An antibody against a helical face of a KTSC domain

The site posed a problem of mixed chemistry. Its helices and adjoining loops set charged and polar side chains, which are costly to bury without partners, beside hydrophobic ones that favor being covered. The target was a bacterial KTSC domain-containing protein, and the binder was an antibody Fv.

Target sequence: MEKYLNKSGNSGVEAYDIGLDYIKVKFKTSSLIYVYTYKIPGVREVNLMKGLAQQGLGLSTYISQHIKTNFERTE

Starting antibody: VH: QVQLVQSGAEVKKPGASVKVSCKASGYTFTYNDMHWVRQAPGQGLEWMGEIKPENGKTNYNEKFNTRVTMTRDTSTSTVYMELSSLRSEDTAVYYCVLDIVDENGYLEDYWGQGTTVTVSS VL: DIQLTQSPSFLSASVGDRVTITCSASTSVPFAEWYQQKPGKAPKLLIYTGSKLASGVPSRFSGSGSGTEFTLTISSLQPEDFATYYCHQSQYYPYTFGQGTKLEIK

The two are predicted to dock like this:
Amino acid sequence: MEKYLNKSGNSGVEAYDIGLDYIKVKFKTSSLIYVYTYKIPGVREVNLMKGLAQQGLGLSTYISQHIKTNFERTE
Amino acid sequence: QVQLVQSGAEVKKPGASVKVSCKASGYTFTYNDMHWVRQAPGQGLEWMGEIKPENGKTNYNEKFNTRVTMTRDTSTSTVYMELSSLRSEDTAVYYCVLDIVDENGYLEDYWGQGTTVTVSS
Amino acid sequence: DIQLTQSPSFLSASVGDRVTITCSASTSVPFAEWYQQKPGKAPKLLIYTGSKLASGVPSRFSGSGSGTEFTLTISSLQPEDFATYYCHQSQYYPYTFGQGTKLEIK
């Protein structure tokens, strides 16, 4: 997984992994890896999350405000 | 101040190709996917495809897959859409479109001014 | 491809009216988006992720629905709301739009 840059300094996101049709997110307070896919929550949402992850800013806020629990699975 | 500025209107004959440019400014070009949407006169909106500026990967609407090519030039922050084997039904306004998540987590879209492509015999 | 069908295709209403436009998808989608297009202008995003207002969109606009049935509601129609409205899905390739609803002010 790649380290999240955390430009705000207070994001709960630790790391992420970008694939062809998914993004995996590791949060600082959880042992689980959350898997967001083109199936759930969908293409637009996952592609926006990939951009935010690469920017290092806004990913946690976007998830908490809009995606919420819409992930396909945890690992 | 995000801006998308497209190339000018084009008149083409059937069978020709057209290449429309979209120059982006006011954000970091590689973080957000660029989409192309067209609108025939008096008609609705049609998604043509998208390009990821980071790596140049594309996803095309299968309706256009053999005729459309999208490319980008990261040094000029410009995306290109080329449509080949033009037909009269390709007469439309072509838009480049971008989604940005703002500092508060809200989505905002930006559209180019549109490029009119007219295909006539 | 997921086909989106809007109802009605054409609507005439007065300032202050409550307006509802519906969108039916040929198969289930997680969310719908809504766009507004004024004559001679590019479309503008109103609603995304089913119910979230895009930046700068007035609170009289709201989106709801799930599965295959989605609605856009304007709670009190204003003169500037004269436009064509499109539902959209961008969760499954290819992205698709509804055929549009033209809203005219009486």

Numbering runs sequentially along each chain. Antibody residues are labelled heavy-chain or light-chain, and unlabelled residues belong to the target. Every structure, and every gain, loss or tie in binding, was a computational estimate rather than a measurement. Each step edited the best design so far, the incumbent.

The first step made heavy-chain K57R + light-chain S90K. The lysine only grazed L20, whereas the serine, in CDR-L3, lay against R44 and hydrogen-bonded to it, including backbone to backbone. The pair was predicted to weaken binding sharply. No reliable pose emerged, but a long cation beside R44 plausibly brought both crowding and repulsion.

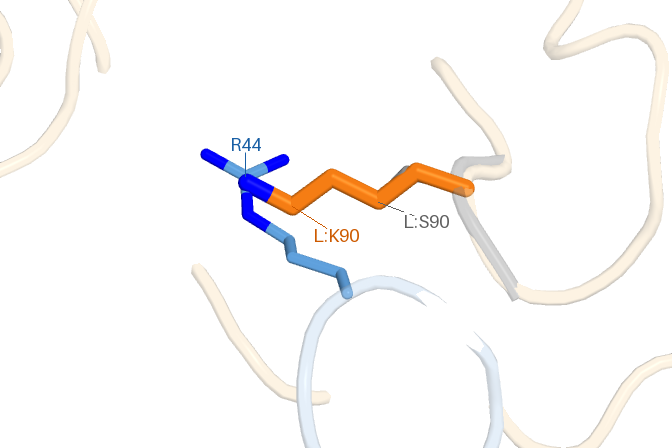
Light-chain S90K overlaid on the incumbent's pose near R44, with the old side chain gray, the new one orange and target residues blue. The close-ups each come from a single predicted structure, whose polar contacts are dashed; some don't hold up in repeat predictions, and the text doesn't count them.

The second step made heavy-chain N32F + light-chain K52S. The asparagine, in CDR-H1, scarcely reached Q55, and the lysine, in CDR-L2, rested against H66. These edits were predicted to strengthen binding and were carried forward. The phenylalanine covered L48 and G51, the serine added a hydrogen bond to H66, and light-chain F31 reached N70. Either edit could have helped, since glycine leaves room on a helix for a ring and histidine readily pairs with a hydroxyl.

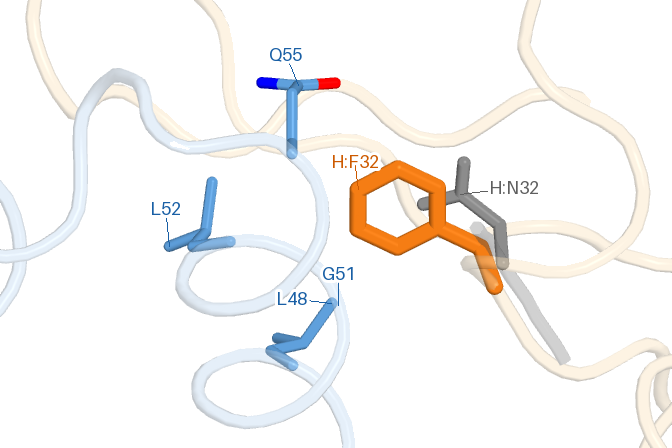
Heavy-chain N32F with L48, G51, L52 and Q55.

Next came heavy-chain G105I + light-chain F31I + light-chain Y95W. The glycine made a backbone hydrogen bond to H66, the phenylalanine touched P41, E45 and N70, and the tyrosine met V43. Predicted binding weakened greatly. Without a dependable pose the cause was unclear, although a branched side chain may have obstructed the close approach that glycine allowed.

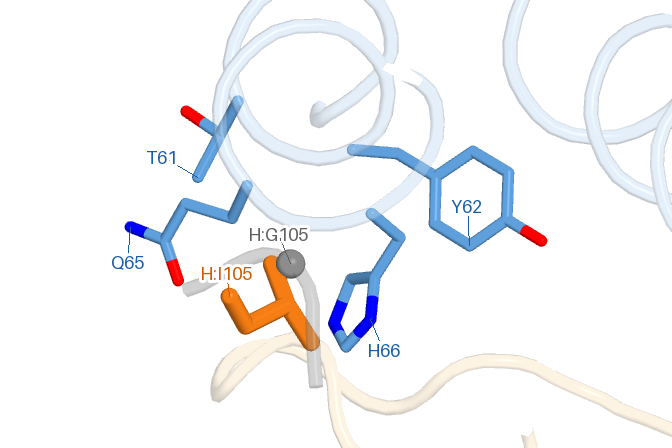
Heavy-chain G105I with T61, Y62, Q65 and H66.

Heavy-chain E103F + light-chain Y93V replaced a glutamate with no lasting target contact and a CDR-L3 tyrosine lying against V43. A large weakening of binding was predicted. Neither new residue held a contact, and both the heavy-chain E54 bond to Q54 and the light-chain Y92 contact with K39 disappeared. Valine was probably too short to stand in for the ring.

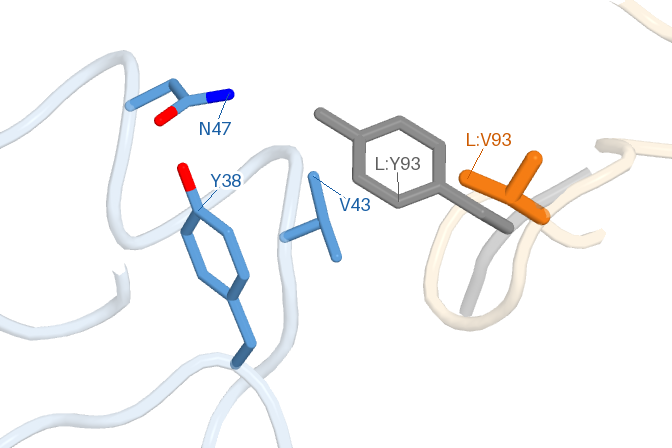
Light-chain Y93V with Y38, V43 and N47.

The fifth step, heavy-chain F32N + light-chain S52K + light-chain Q91R, reversed the second and also replaced a glutamine that touched G42 and hydrogen-bonded to E45 and the V43 backbone. It was predicted to weaken binding severely. The contacts gained by the two earlier substitutions were lost, and the arginine merely brushed Y38 and the stretch from P41 to E45. It formed no salt bridge with E45, suggesting that opposite charge was of little use without a fit.

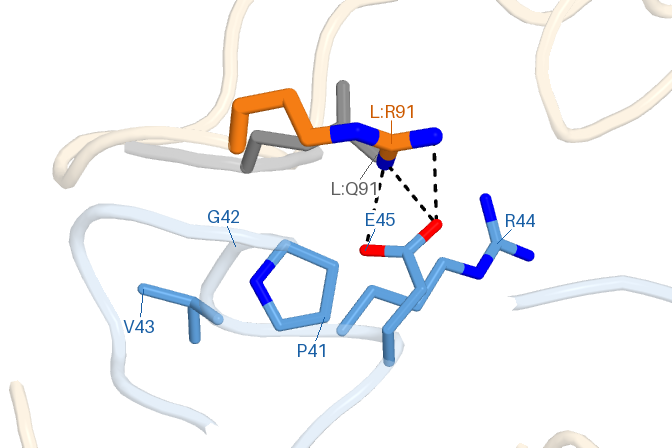
Light-chain Q91R with P41, G42, V43, R44 and E45.

Heavy-chain E54S + heavy-chain G105Y + light-chain S90W altered residues hydrogen-bonded to Q54, H66 and R44, respectively. Binding was predicted to be much weaker. The serine lost touch with the target, while the tyrosine met G58 and T61 and the tryptophan met V43 and R44. None kept its predecessor's hydrogen bonds, and the added bulk apparently could not compensate.

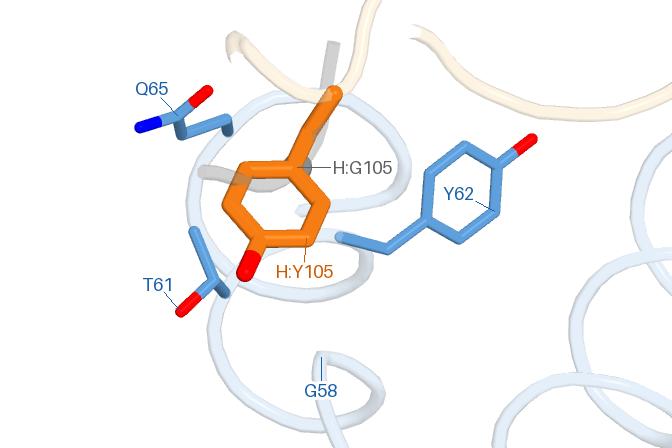
Heavy-chain G105Y with G58, T61, Y62 and Q65.

In heavy-chain F32N + light-chain P30S, the edits removed the ring over L48 and G51 and a proline at the fringe of K39 and P41. The prediction was weaker binding. The antibody settled in another pose, with the asparagine just reaching V43 and the serine just reaching L52. Losing the ring may have loosened a hydrophobic anchor, though the proline could also have mattered.

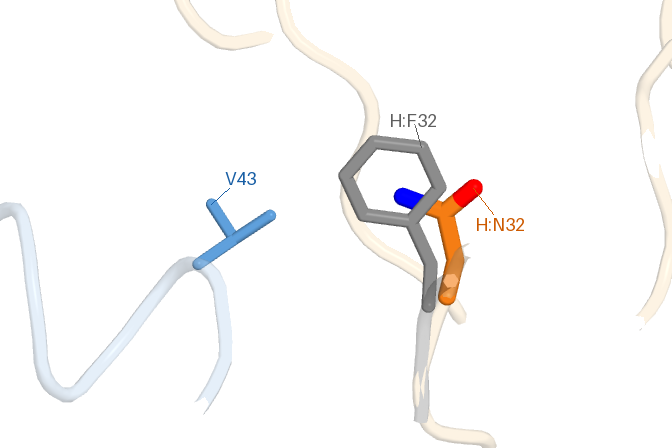
Heavy-chain F32N near V43, with the two antibody models superimposed.

The eighth step made heavy-chain D99E + light-chain Y48Q. The CDR-H3 aspartate formed a salt bridge with R44, and the framework tyrosine both touched and hydrogen-bonded to H66. This combination was predicted to weaken binding substantially, and it gave no trustworthy pose. The longer acid may have overshot R44, or glutamine may have lacked the flat surface that suited H66.

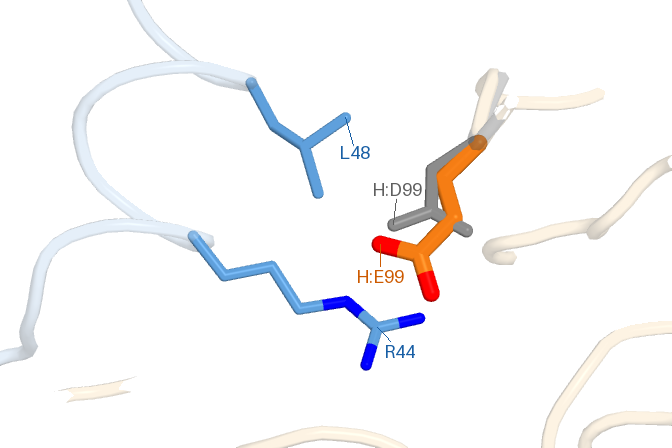
Heavy-chain D99E overlaid on the incumbent's pose near R44 and L48.

Light-chain S52N + light-chain Y93T changed the serine bonded to H66 and the tyrosine against V43. Here the calculation indicated far weaker binding. No pose could be assigned with confidence, but threonine is about as short as valine, so the loss of the ring was again a possible cause.

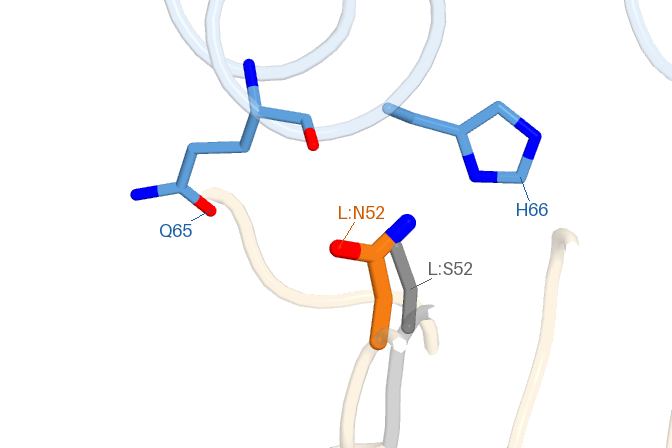
Light-chain S52N with Q65 and H66.

Heavy-chain Y31D + heavy-chain F32W edited neighboring CDR-H1 rings, the first against Q54 and Q55, the second against L48 and G51. Predicted binding was essentially unchanged, and the incumbent stayed. The pose, however, differed: the aspartate formed a salt bridge with K39, and the tryptophan lay on Y38, K39 and V43. The tie therefore said little about how these residues would suit the original arrangement.

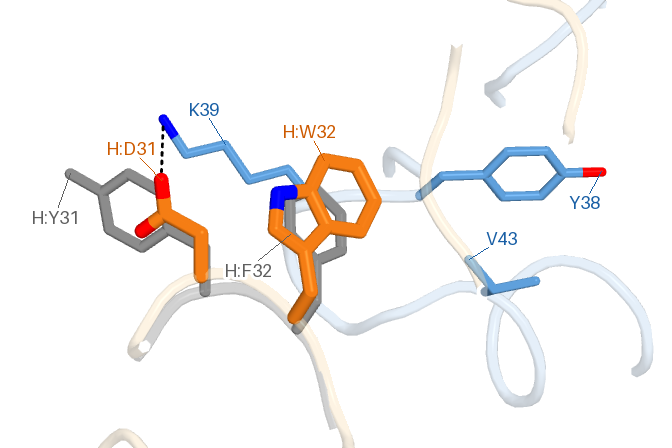
Heavy-chain Y31D + heavy-chain F32W near Y38, K39 and V43, with the two antibody models superimposed.

The eleventh step, heavy-chain Y106D + light-chain Y95F, replaced tyrosines resting against H66 and V43, respectively. Stronger binding was predicted, and the variant became the incumbent. The aspartate hydrogen-bonded to H66, the phenylalanine kept the V43 contact, and heavy-chain E103 reached L57. A carboxylate is a natural partner for histidine, and a hydroxyl offers nothing to a valine side chain, so either edit could have contributed.

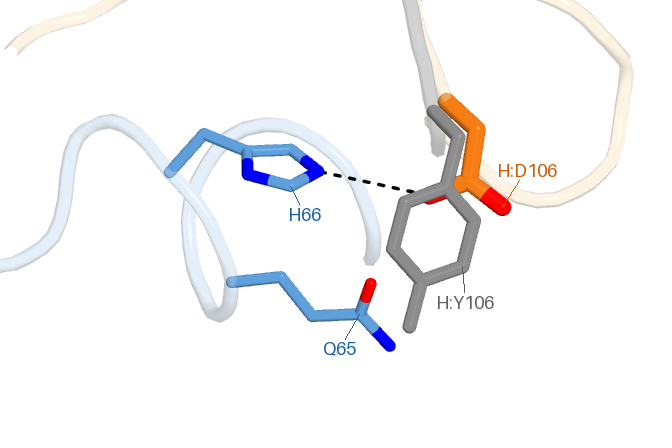
Heavy-chain Y106D with Q65 and H66.

Heavy-chain I100L + light-chain P30L + light-chain F31Y followed. The isoleucine had no stable target contact, the proline skimmed K39 and P41, and the phenylalanine touched P41, E45 and N70. The set was predicted to strengthen binding and was adopted. Heavy-chain L100 still made no steady contact, but light-chain L30 covered I40 and P41, and light-chain Y31 hydrogen-bonded to the P41 backbone. Heavy-chain F32 also reached L52, light-chain Y48 reached Y62, and light-chain T49 met E45. This broader coverage seemingly outweighed the lost hydrogen bonds from heavy-chain D106 to H66 and from light-chain Q91 to E45.

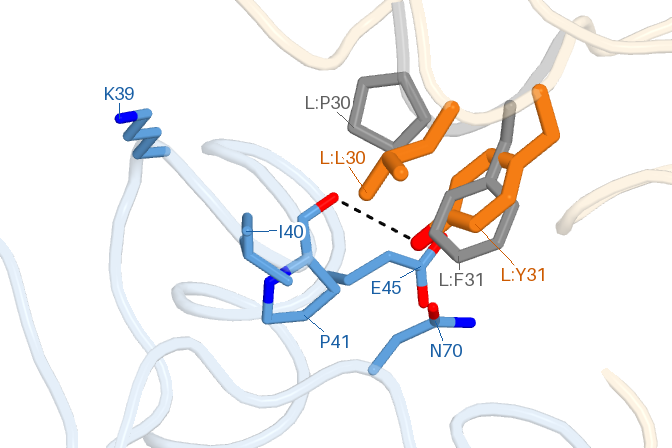
Light-chain P30L + light-chain F31Y with K39, I40, P41, E45 and N70.

Heavy-chain D33S + light-chain E33N removed two acids. The aspartate hydrogen-bonded to N47, while the glutamate formed a salt bridge with R44 despite lying near the like-charged E45. Predicted binding fell steeply. The serine hardly reached N47, and heavy-chain K52 lost its bond to that residue, although heavy-chain E50 gained one. The asparagine hydrogen-bonded to R44, but a neutral amide was probably a poor substitute for a countercharge.

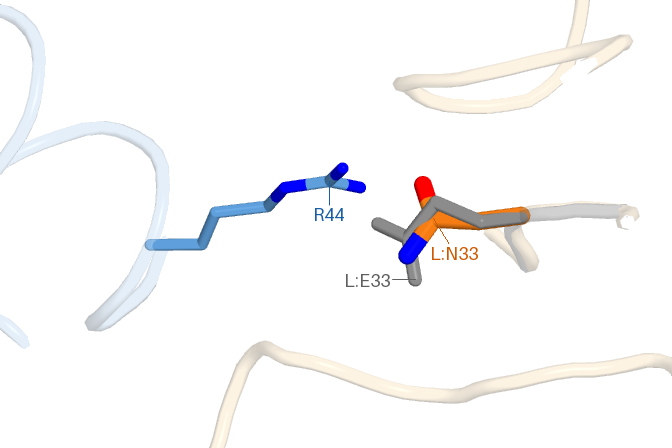
Light-chain E33N with R44.

Light-chain S90Y + light-chain F95Q changed the serine paired with the R44 backbone and the ring against V43 and R44. The edits were predicted to weaken binding considerably. In an altered pose, the tyrosine touched R44 and L48 and bonded to the R44 backbone, while the glutamine held no contact. Crowding at one position and lost hydrophobic cover at the other were both plausible.

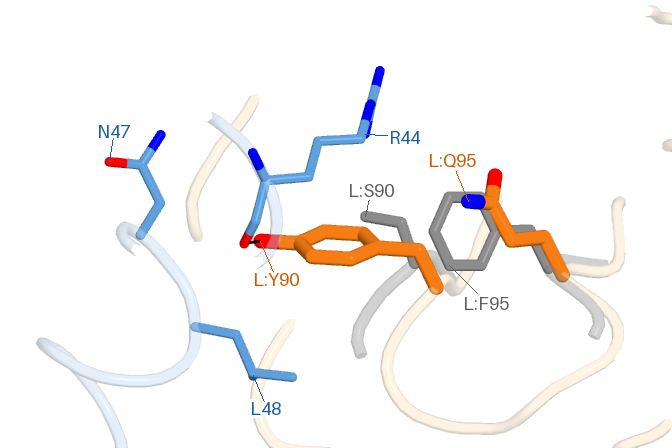
Light-chain S90Y + light-chain F95Q near R44, N47 and L48, with the two antibody models superimposed.

The fifteenth step made heavy-chain E54S + light-chain Y48N + light-chain S90Y, replacing partners of Q54, of Y62 and H66, and of R44, respectively. Much weaker binding was predicted. The antibody shifted, leaving the serine against K39, the asparagine out of contact and the tyrosine against R44 without a hydrogen bond. Every larger replacement for light-chain S90 had accompanied a large loss, suggesting tight space, though none was tested alone.

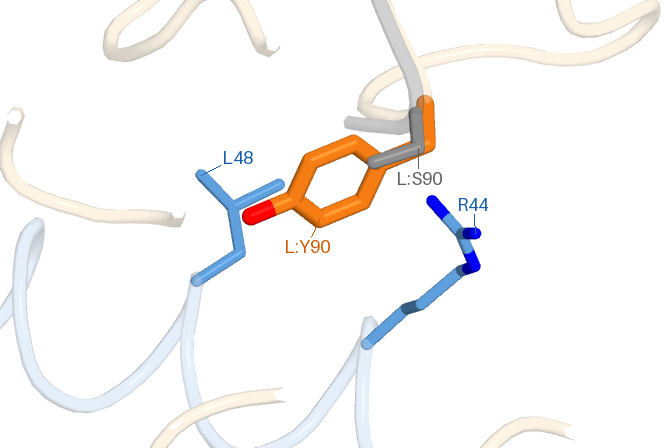
Light-chain S90Y near R44 and L48, with the two antibody models superimposed.

Heavy-chain E50F + light-chain T49N exchanged a glutamate at the edge of N47 and a threonine against E45. Binding was predicted to weaken drastically. The pose changed, with the phenylalanine making no steady contact and the asparagine bonding to the N47 backbone. The modest original contacts did not explain so large an effect.

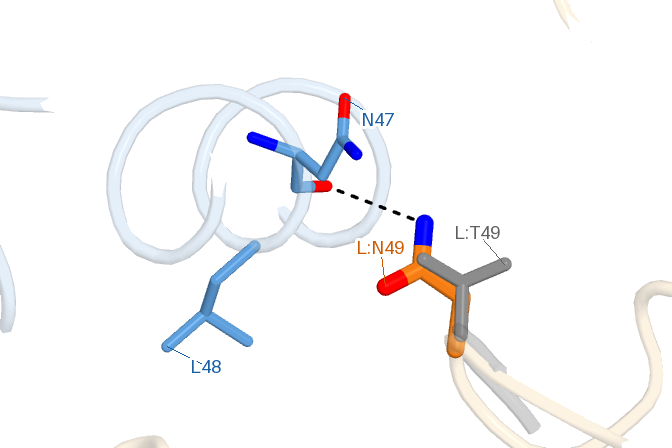
Light-chain T49N near N47 and L48, with the two antibody models superimposed.

Heavy-chain L107S + light-chain Y31H + light-chain Y93H replaced residues that met L48, the P41 backbone, and Y38 and V43, respectively. The set was predicted to leave binding about the same and was not adopted. The serine hydrogen-bonded to R44, light-chain H31 only grazed P41, and light-chain H93 retained V43. The new bond may have offset the losses, and histidine seemed to preserve enough of a ring against V43.

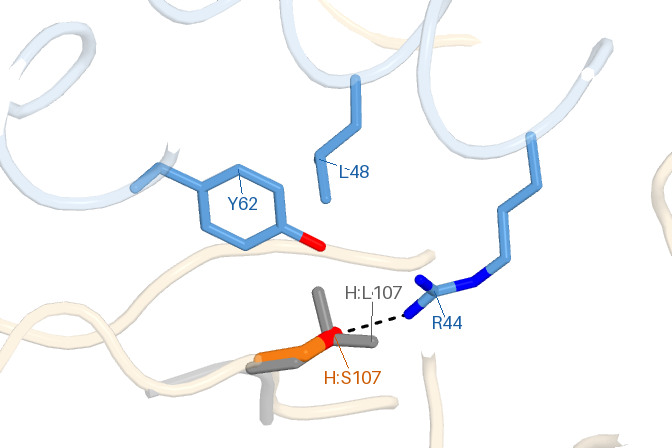
Heavy-chain L107S with R44, L48 and Y62.

Heavy-chain Y31L + heavy-chain F32P + light-chain Y93L removed the rings lying on Q54 and Q55, on L48, G51, L52 and Q55, and on Y38 and V43, respectively. The predicted result was far weaker binding. In a rearranged complex, heavy-chain L31 met K39 and I40, the proline made no lasting contact, and light-chain L93 met H66. Hydrophobicity without the flat aromatic shape was perhaps insufficient, and proline may also have distorted the loop.

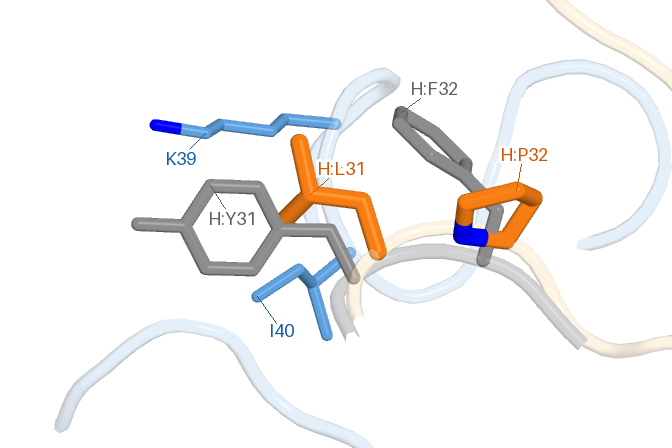
Heavy-chain Y31L + heavy-chain F32P near K39 and I40, with the two antibody models superimposed.

The best design was thus the incumbent from the twelfth step, carrying heavy-chain N32F + I100L + Y106D and light-chain P30L + F31Y + K52S + Y95F. It was predicted to bind far more strongly than the starting antibody, with a confidently modelled interface.

Final antibody: VH: QVQLVQSGAEVKKPGASVKVSCKASGYTFTYFDMHWVRQAPGQGLEWMGEIKPENGKTNYNEKFNTRVTMTRDTSTSTVYMELSSLRSEDTAVYYCVLDLVDENGDLEDYWGQGTTVTVSS VL: DIQLTQSPSFLSASVGDRVTITCSASTSVLYAEWYQQKPGKAPKLLIYTGSSLASGVPSRFSGSGSGTEFTLTISSLQPEDFATYYCHQSQYYPFTFGQGTKLEIK

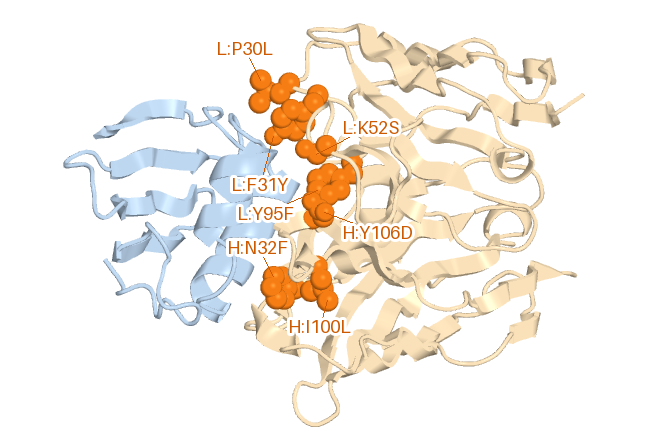
The final complex, with the target pale blue, the antibody pale orange and side chains that differ from the start as orange spheres.

Although edits were always tested in combination, the predictions favored a consistent pattern. R44 was best served by the acids heavy-chain D99 and light-chain E33, together with the small light-chain S90 at its backbone. The patch of L48, G51 and L52 suited an aromatic heavy-chain F32, supported by heavy-chain V101. V43 suited rings at light-chain positions 93 and 95, and I40 and P41 suited the hydrophobic light-chain L30. H66 took hydrogen bonds from light-chain Y48, light-chain S52 and the backbone of heavy-chain G105, while heavy-chain D33, heavy-chain K52, heavy-chain E54 and light-chain Q91 supplied polar partners for N47, Q54 and the target backbone.

The predictions disfavored bulk at light-chain position 90 or heavy-chain position 105, added positive charge near R44, neutralizing or lengthening the acids paired with it, and non-aromatic replacements for the central rings. They favored extending hydrophobic cover around a preserved polar core.